# Nanobody design against a Psychrobacter RelE/ParE family toxin

## The starting design

The starting design was a nanobody modelled against the helical surface of a type II toxin-antitoxin system RelE/ParE family toxin from an unclassified Psychrobacter. All structures were predicted, and each effect was inferred by comparing modelled interfaces, not by experiment. Residues are numbered sequentially along each chain, without an antibody numbering scheme.

Target (possibly one domain of the toxin): MSFRLLISEQAEQDMIELAHWYESQQVGLGNRFIDELENTFKIIQNTPQIYVVVYRDVRRGLLRKFPVMVLYLIDNHTIQVIAIMHASRNPLRWQDRVDV

Starting nanobody: QVQLVESGGGLVQAGGSLRLSCAASGYTKSRLGMGWFRQAPGKEREGVAAMSSYSGRTLYADSVKGRFTISRDKGKNTVYLQMDSLKPEDTATYYCAAGLFGLDDDKYYQWGQGTQVTVSS

In silico complex, binder last:
């Protein structure tokens, strides 16, 4: 197993809201969204630095078939997923999750 | 195709315990959450307990807090509901569900067929 992947409570809520929204658009689409999200998590776990840094140490991964980004940090063999949002979202919607 | 099969229901006296099991078969990809629901005759189905696949967070209905515990085998597609201090009002058909995370049934899109729990006075 590569890096350990952890999902914050806020990112977990993001996942639930997006999956619910996609399922409301088309039966089965929520499941397909979850499948692609998990594929992206595997890519990040296998090659954590594959995606570019976009704010401080936060990296921005993109799902292949959905207009959704995964925002994460790398810390000591652990990947911390902090946000999961549509890729066109204003960066202010998630940057405060990393500001102290 | 995922199938959910509940087991462990039965007749028990008030104050007793039961452990329900829900086995998922045929699908290897994880879901965001699993939950237990129950429905008594003439009543609406209600959420009882849920567990997140990623964080391990649990949610419980107020009526079962402290008495029921949801758990899962690591590496297996089986979720459990440990029910202690059972009351006659816990009598219902209990359903396992898979989907998102929460106590609302619209968060779930795969359902088991149910197992009966009857608690006698």
């Amino acid at each position: 197993m590569s890096f350990r992947l952890l999902i914050s409570e806020q990112a977990e809520q993001d996942m639930i809201e997006l999956a619910h929204w996609y399922e409301s658009q088309q039966v089965g689409l929520g499941n397909r969204f979850i499948d692609e999200l998990e594929n992206t998590f595997k890519i990040i776990q296998n090659t954590p630095q594959i995606y570019v840094v976009v704010y401080r140490d936060v990296r921005r991964g993109l799902l292949r078939k959905f207009p959704v980004m995964v925002l994460y940090l790398i810390d000591n063999h652990t990947i911390q997923v902090i946000a999961i949002m549509h890729a066109s979202r204003n960066p202010l919607r998630w940057q405060d999750r990393v500001d102290v | 195709q995922v199938q959910l099969v509940e087991s462990g229901g039965g007749l028990v006296q008030a104050g007793g315990s039961l452990r329900l099991s829900c086995a998922a078969s045929g699908y290897t990809k994880s879901r965001l959450g699993m939950g237990w629901f129950r429905q008594a005759p003439g009543k609406e189905r209600e959420g009882v307990a849920a567990m997140s696949s990623y964080s391990g967070r649990t949610l419980y209905a107020d009526s079962v807090k402290g008495r029921f515990t949801i758990s899962r085998d690591k590496g297996k597609n089986t979720v459990y509901l440990q029910m202690d201090s059972l009351k006659p009002e816990d009598t219902a058909t209990y359903y396992c569900a898979a989907g998102l995370f929460g106590l609302d049934d619209d968060k779930y899109y795969q359902w088991g067929q149910g197992t009966q729990v009857t608690v006698s006075s």

In CDR1, Lys29 formed a salt bridge with target Asp35, Ser30 hydrogen-bonded to target Glu38, and Leu32 rested on target Met15, Ile16 and Ile34. In CDR2, Ser52, Ser55 and Arg57 converged on target Glu12, while Tyr54 lay against target Ile7, Met15, Glu38 and Phe41. In CDR3, Leu100, Phe101 and Lys107 surrounded target Ile16, and Tyr109 touched target Asn31.

Each step changed the parent, meaning the best nanobody so far, and was compared with it. Changes were carried forward only where stated.

## CDR3 and CDR1 on the target helices

The first change, L100D in CDR3, was expected to reduce affinity. Leucine had covered target Ile16, Ala19 and His20, whereas the aspartate variant could not be placed with confidence. A carboxylate probably pays too much to shed its water against this largely nonpolar patch.

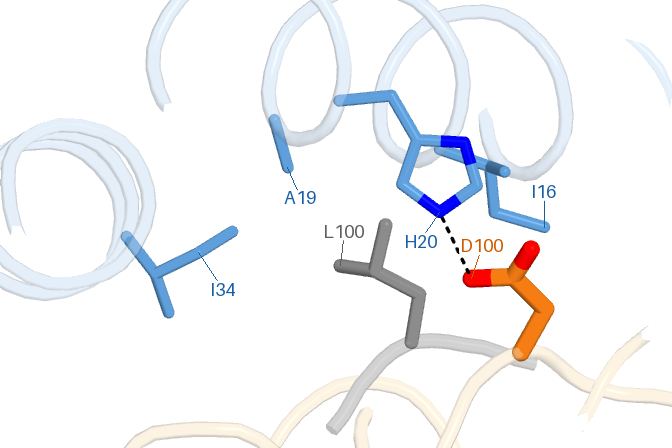
L100D near target Ile16, Ala19, His20 and Ile34, with the old side chain gray, the new one orange and target residues blue, as in all close-ups. Only one of the repeated predictions is pictured each time, with dashes for its possible hydrogen bonds; the text goes by what most predictions agree on, which may be fewer bonds.

Together, S30L and K107H were expected to enhance affinity, and this variant became the parent. In CDR1, Leu30 exchanged serine's hydrogen bond to target Glu38 for packing against target Ile34 and Glu38. In CDR3, His107 met target His20 where lysine had met Ile16, and binder Leu100 also left Ile16. Added nonpolar contact may have helped, but neither change was tested alone.

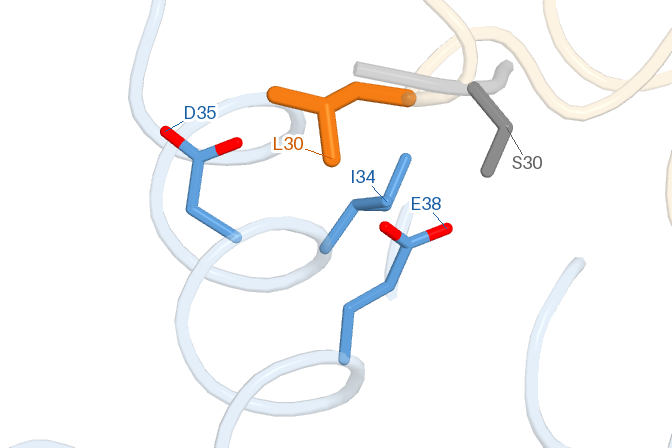
S30L beside target Ile34, Asp35 and Glu38.

Repeated on the new parent, L100D was expected to reduce affinity sharply. The leucine now touched only target Ala19 and His20, yet replacing it again left the binding mode uncertain, consistent with a site unsuited to negative charge.

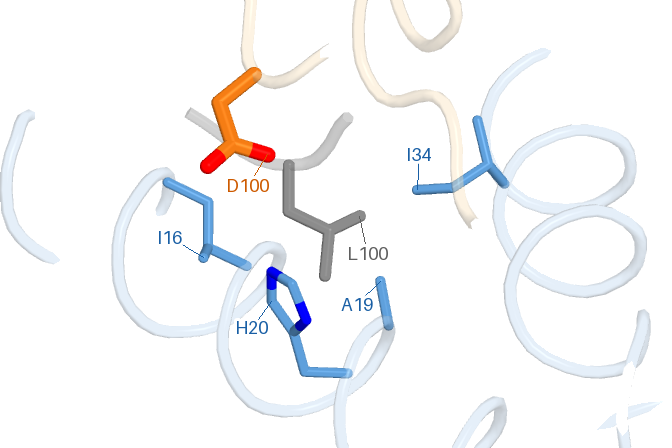
L100D with target Ile16, Ala19, His20 and Ile34.

## CDR2 and the flanking loops

The next step combined S55R with G102S and was expected to enhance affinity greatly. In CDR2, Ser55 had only hydrogen-bonded to target Glu12. Arginine lay along target Ser8, Glu9 and Glu12, hydrogen-bonded to the backbone of target Ile7, and formed a backbone hydrogen bond with Glu12. Binder Tyr54 gained packing and a backbone hydrogen bond at Glu12, while binder Arg57 traded a salt bridge with target Glu9 for a hydrogen bond to target Gln13.

A long, positive side chain plausibly suited this acidic patch. Position 102 in CDR3 had no lasting contact as either residue, although an indirect contribution remained possible. Both changes were kept.

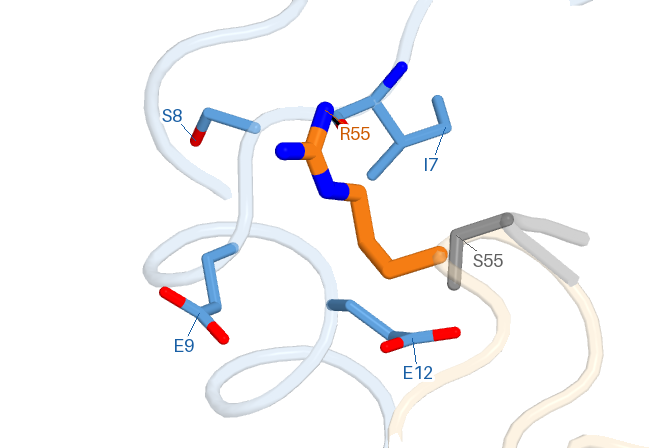
S55R alongside target Ile7, Ser8, Glu9 and Glu12.

L32V in CDR1 was expected to reduce affinity substantially. Leucine had spanned target Met15, Ile16 and Ile34, and with valine the model found no reliable arrangement. Valine is also hydrophobic, but is shorter and branches nearer the backbone, so reach and shape appeared to matter here.

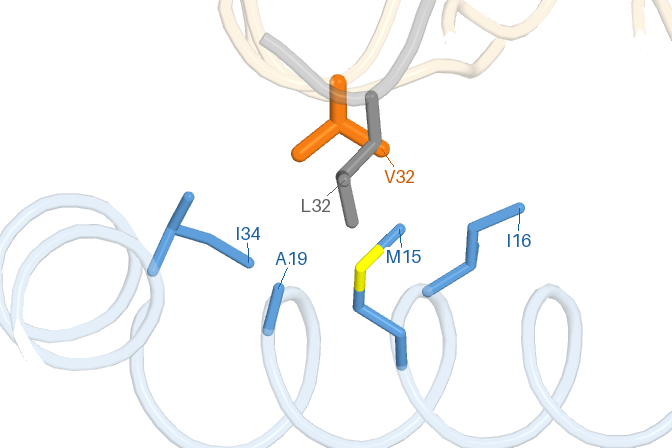
L32V among target Met15, Ile16, Ala19 and Ile34.

For the CDR3 pair L100S and Y109S, the expectation was much lower affinity. In the parent, Leu100 contacted target Ala19 and His20, and Tyr109 rested against target Glu23. The variant had no dependable placement. Two small serines probably covered too little surface, though their separate costs were unknown.

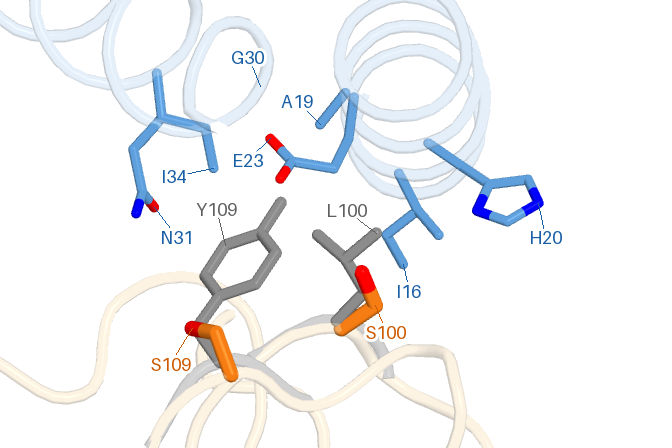
L100S and Y109S, overlaid on the parent's pose, with target Ile16, Ala19, His20, Glu23, Gly30, Asn31 and Ile34.

R31D in CDR1 was expected to reduce affinity markedly. Binder Arg31 had only grazed target Asn31, so lost contacts did not explain why the complex became uncertain. Repulsion between the new aspartate and target Asp35 and Glu38, on the same helix, was a possible cause.

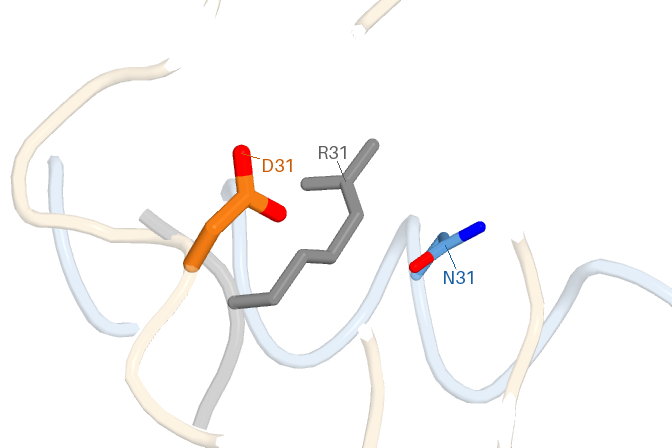
R31D, overlaid on the parent's pose, near target Asn31.

## CDR2 at the Glu9 and Glu12 patch

R55S with H107Y was expected to leave affinity about unchanged. Serine kept just a hydrogen bond to target Glu12, binder Tyr54 lost its Glu12 contacts, and binder Leu32 left target Ile16. However, where His107 had touched only target His20, tyrosine lay against target Ile16, Glu17 and His20 and hydrogen-bonded to Glu17. The larger ring may have offset the losses in CDR2. The parent was retained.

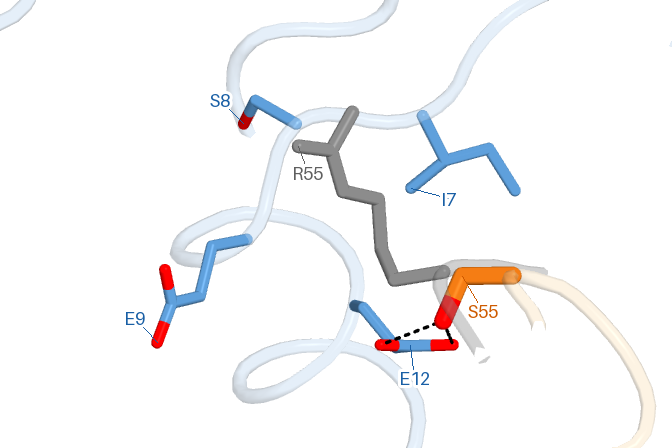
R55S with target Ile7, Ser8, Glu9 and Glu12.

Paired with D104E in CDR3, R55S was expected to reduce affinity considerably. Neither acid at position 104 held a contact. Ser55 again bonded only to target Glu12, while binder Tyr54 lost Glu12 and binder Arg57 lost target Gln13. New contacts from Tyr54 to target Glu38, Arg57 to the target Ile7 backbone and Leu100 to target Ile16 apparently did not compensate.

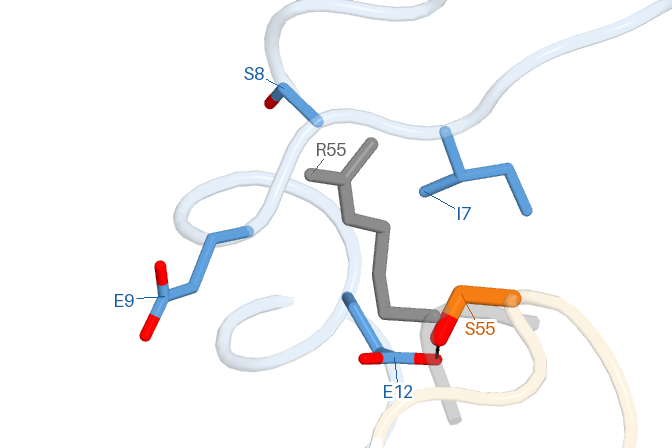
R55S beside target Ile7, Ser8, Glu9 and Glu12.

A large reduction in affinity was expected from R55E with Y109H. Arg55 had run along target Ile7 to Glu12 and Tyr109 had touched target Glu23, but the variant could not be reliably positioned. Glutamate facing target Glu9 and Glu12 would probably be repelled, although the smaller ring at 109 may also have contributed.

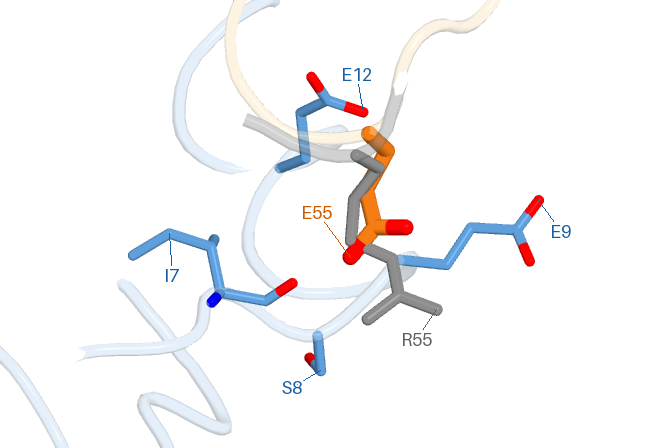
R55E near target Ile7, Ser8, Glu9 and Glu12.

K29S with R55S was expected to reduce affinity greatly. Binder Lys29 had come to sit near the like charge of target Lys42, and serine removed that pairing while merely brushing target Asn31. Meanwhile Ser55 kept only its bond to target Glu12, and the Tyr54 contacts with Glu12 and the Arg57 bond to target Gln13 disappeared. This recurring pattern suggested that Arg55 also positioned its CDR2 neighbours.

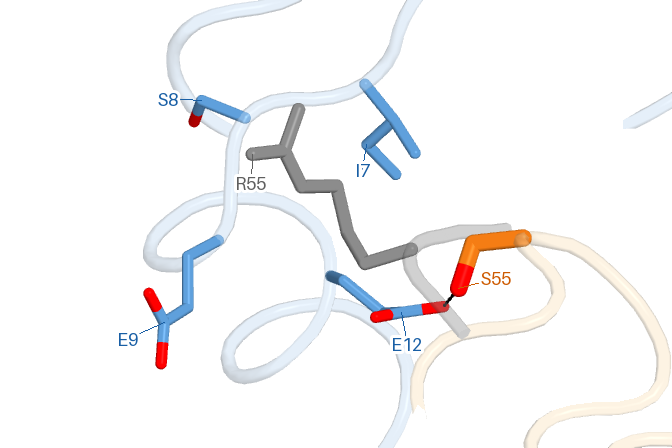
R55S facing target Ile7, Ser8, Glu9 and Glu12.

## CDR3 around His20 and CDR1 around Asp35

D106T in CDR3 was expected to enhance affinity and was carried forward. Aspartate had made no stable contact, and threonine only skimmed target Glu23. Binder Leu100, however, gained a backbone hydrogen bond with target His20 and packing against target Glu23 and Gly30. In exchange, binder Tyr54 lost its bond to target Glu38 and its contact with target Phe41, and binder Arg57 left target Glu9. Removing a negative charge near Glu23 may have let CDR3 settle more favorably.

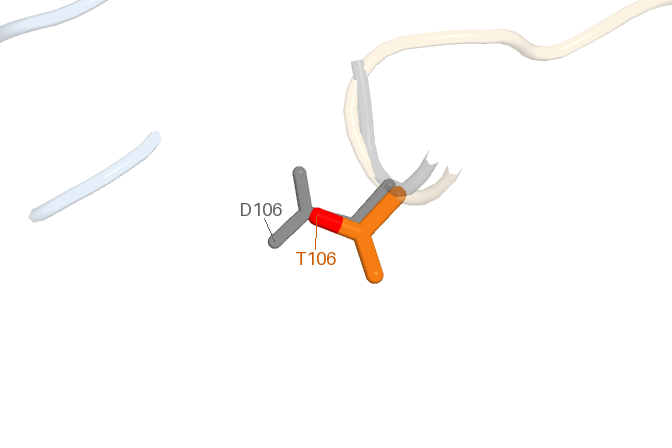
D106T, with the earlier binder overlaid on the new pose and no target residue close enough to be drawn.

R31Y with F101N was expected to reduce affinity severely. In this parent, binder Arg31 hydrogen-bonded to target Asn31, lay on target Ile34 and formed salt bridges with target Asp35 and Glu38. Phe101 covered target Ile16 and made a backbone hydrogen bond with target His20. The variant's placement was uncertain, plausibly because tyrosine lacks the charge and asparagine the nonpolar surface, though either loss might have sufficed.

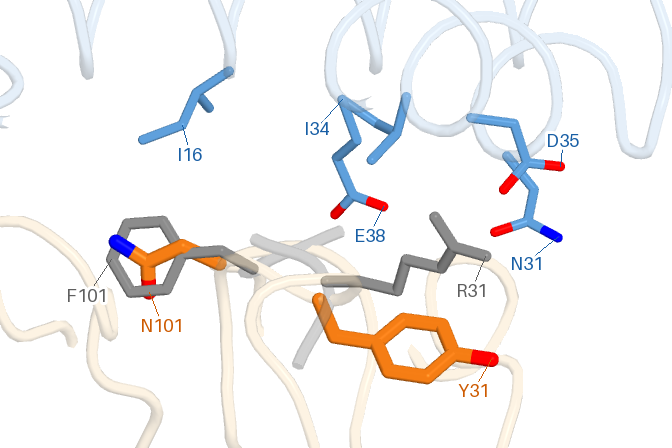
R31Y and F101N, overlaid on the parent's pose, with target Ile16, Asn31, Ile34, Asp35 and Glu38.

Little difference in affinity was expected from R31K with S53T, and the parent stayed. Lysine preserved arginine's contacts with target Asn31, Ile34 and Asp35, but not the salt bridge to target Glu38. In CDR2, position 53 made only marginal contact with target Glu12 as either residue. In this combination, lysine appeared to be an adequate substitute.

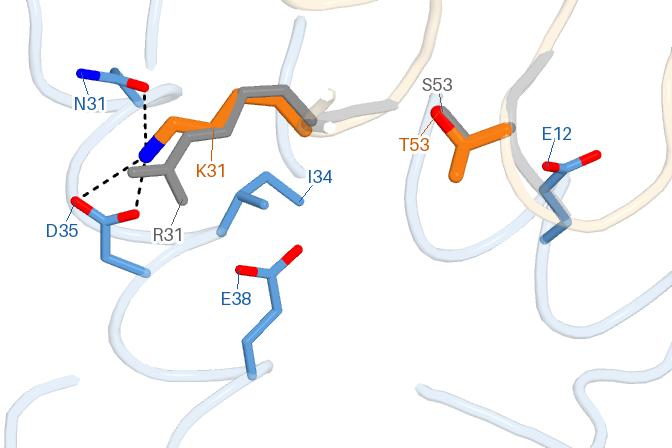
R31K and S53T with target Glu12, Asn31, Ile34, Asp35 and Glu38.

L100W with F101I was expected to reduce affinity strongly. Leu100 had fitted against target Glu23 and Gly30, and Phe101 against target Ile16, each with a backbone hydrogen bond to target His20. No trustworthy complex emerged for the variant. Both replacements were hydrophobic, which pointed to shape: tryptophan may have been too bulky, or isoleucine a poor stand-in for a flat ring.

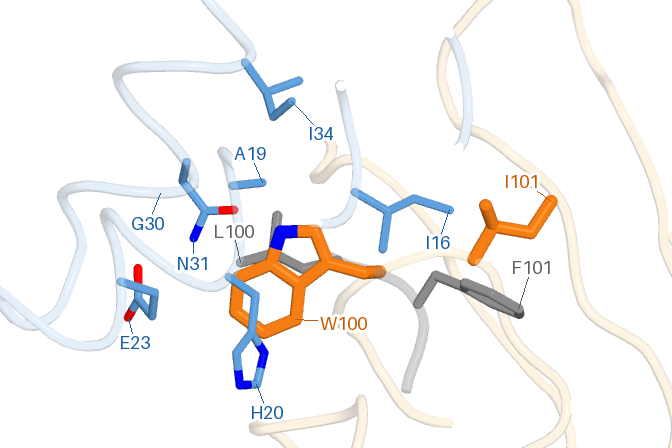
L100W and F101I with target Ile16, Ala19, His20, Glu23, Gly30, Asn31 and Ile34.

Combining R31K with R55S was expected to reduce affinity by a wide margin. Lys31 held none of the contacts Arg31 had made. Ser55 kept only a bond to target Glu12, forfeiting arginine's wider contacts, which now included a salt bridge with target Glu9. Binder Tyr54 shifted from Glu12 to target Glu38, and binder Arg57 from target Gln13 to Glu9 and Glu12, apparently without making up for weakening both acidic sites.

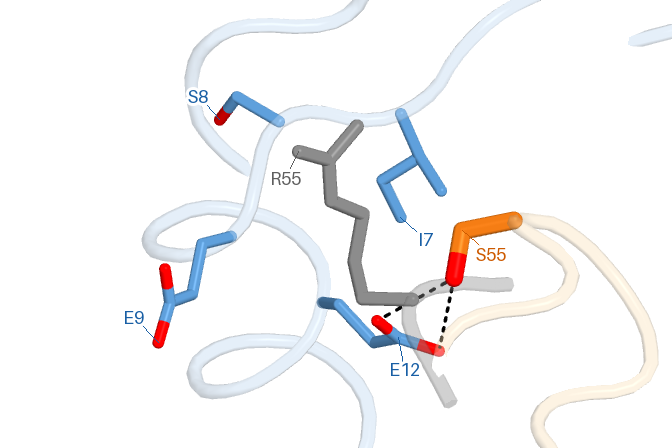
R55S next to target Ile7, Ser8, Glu9 and Glu12.

On its own, R31K was expected to reduce affinity substantially. Lysine kept the salt bridge with target Asp35 and touched target Asn31, but lost the Asn31 hydrogen bond and the contacts with target Ile34 and Glu38. Binder Tyr54 regained a bond to Glu38. Arginine's broad guanidinium group probably served several partners more dependably. Why lysine had fared better alongside S53T was unclear, although it had retained more contacts there.

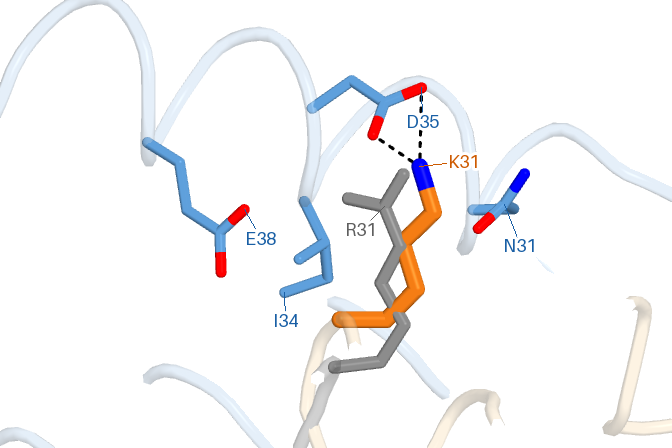
R31K beside target Asn31, Ile34, Asp35 and Glu38.

## The final design

The best design carried S30L, S55R, G102S, D106T and K107H. Its interface was modelled with confidence, and its affinity was expected to far exceed that of the starting nanobody.

Final nanobody: QVQLVESGGGLVQAGGSLRLSCAASGYTKLRLGMGWFRQAPGKEREGVAAMSSYRGRTLYADSVKGRFTISRDKGKNTVYLQMDSLKPEDTATYYCAAGLFSLDDTHYYQWGQGTQVTVSS

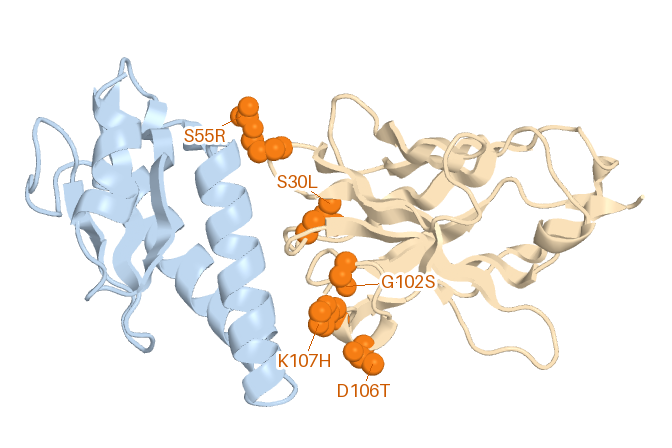
The final complex, with the target pale blue, the binder pale orange and side chains that differ from the start as orange spheres.

## What the target wants from a binder

The predictions favored a nonpolar centre flanked by positive charge. In the centre, binder Leu32 spanned target Met15, Ile16 and Ile34, Phe101 covered Ile16, and Leu100 lay by target His20, Glu23 and Gly30. On one flank, binder Arg55 engaged target Ile7 through Glu12, supported by Ser52, Tyr54 and Arg57. On the other, binder Arg31 bridged target Asp35 and Glu38.

At the CDR3 edge, the models favored neutral threonine over aspartate at 106 and accommodated a ring at 107 against target His20. Tyr109 bonded to target Glu23, though it was never changed alone.

The predictions argued against acidic residues at binder positions 31 and 100 and probably 55, against shortening Leu32, and against assuming that lysine can replace Arg31. Paired changes that altered the size or shape of Leu100 and Phe101 also fared poorly, as did most that removed Arg55.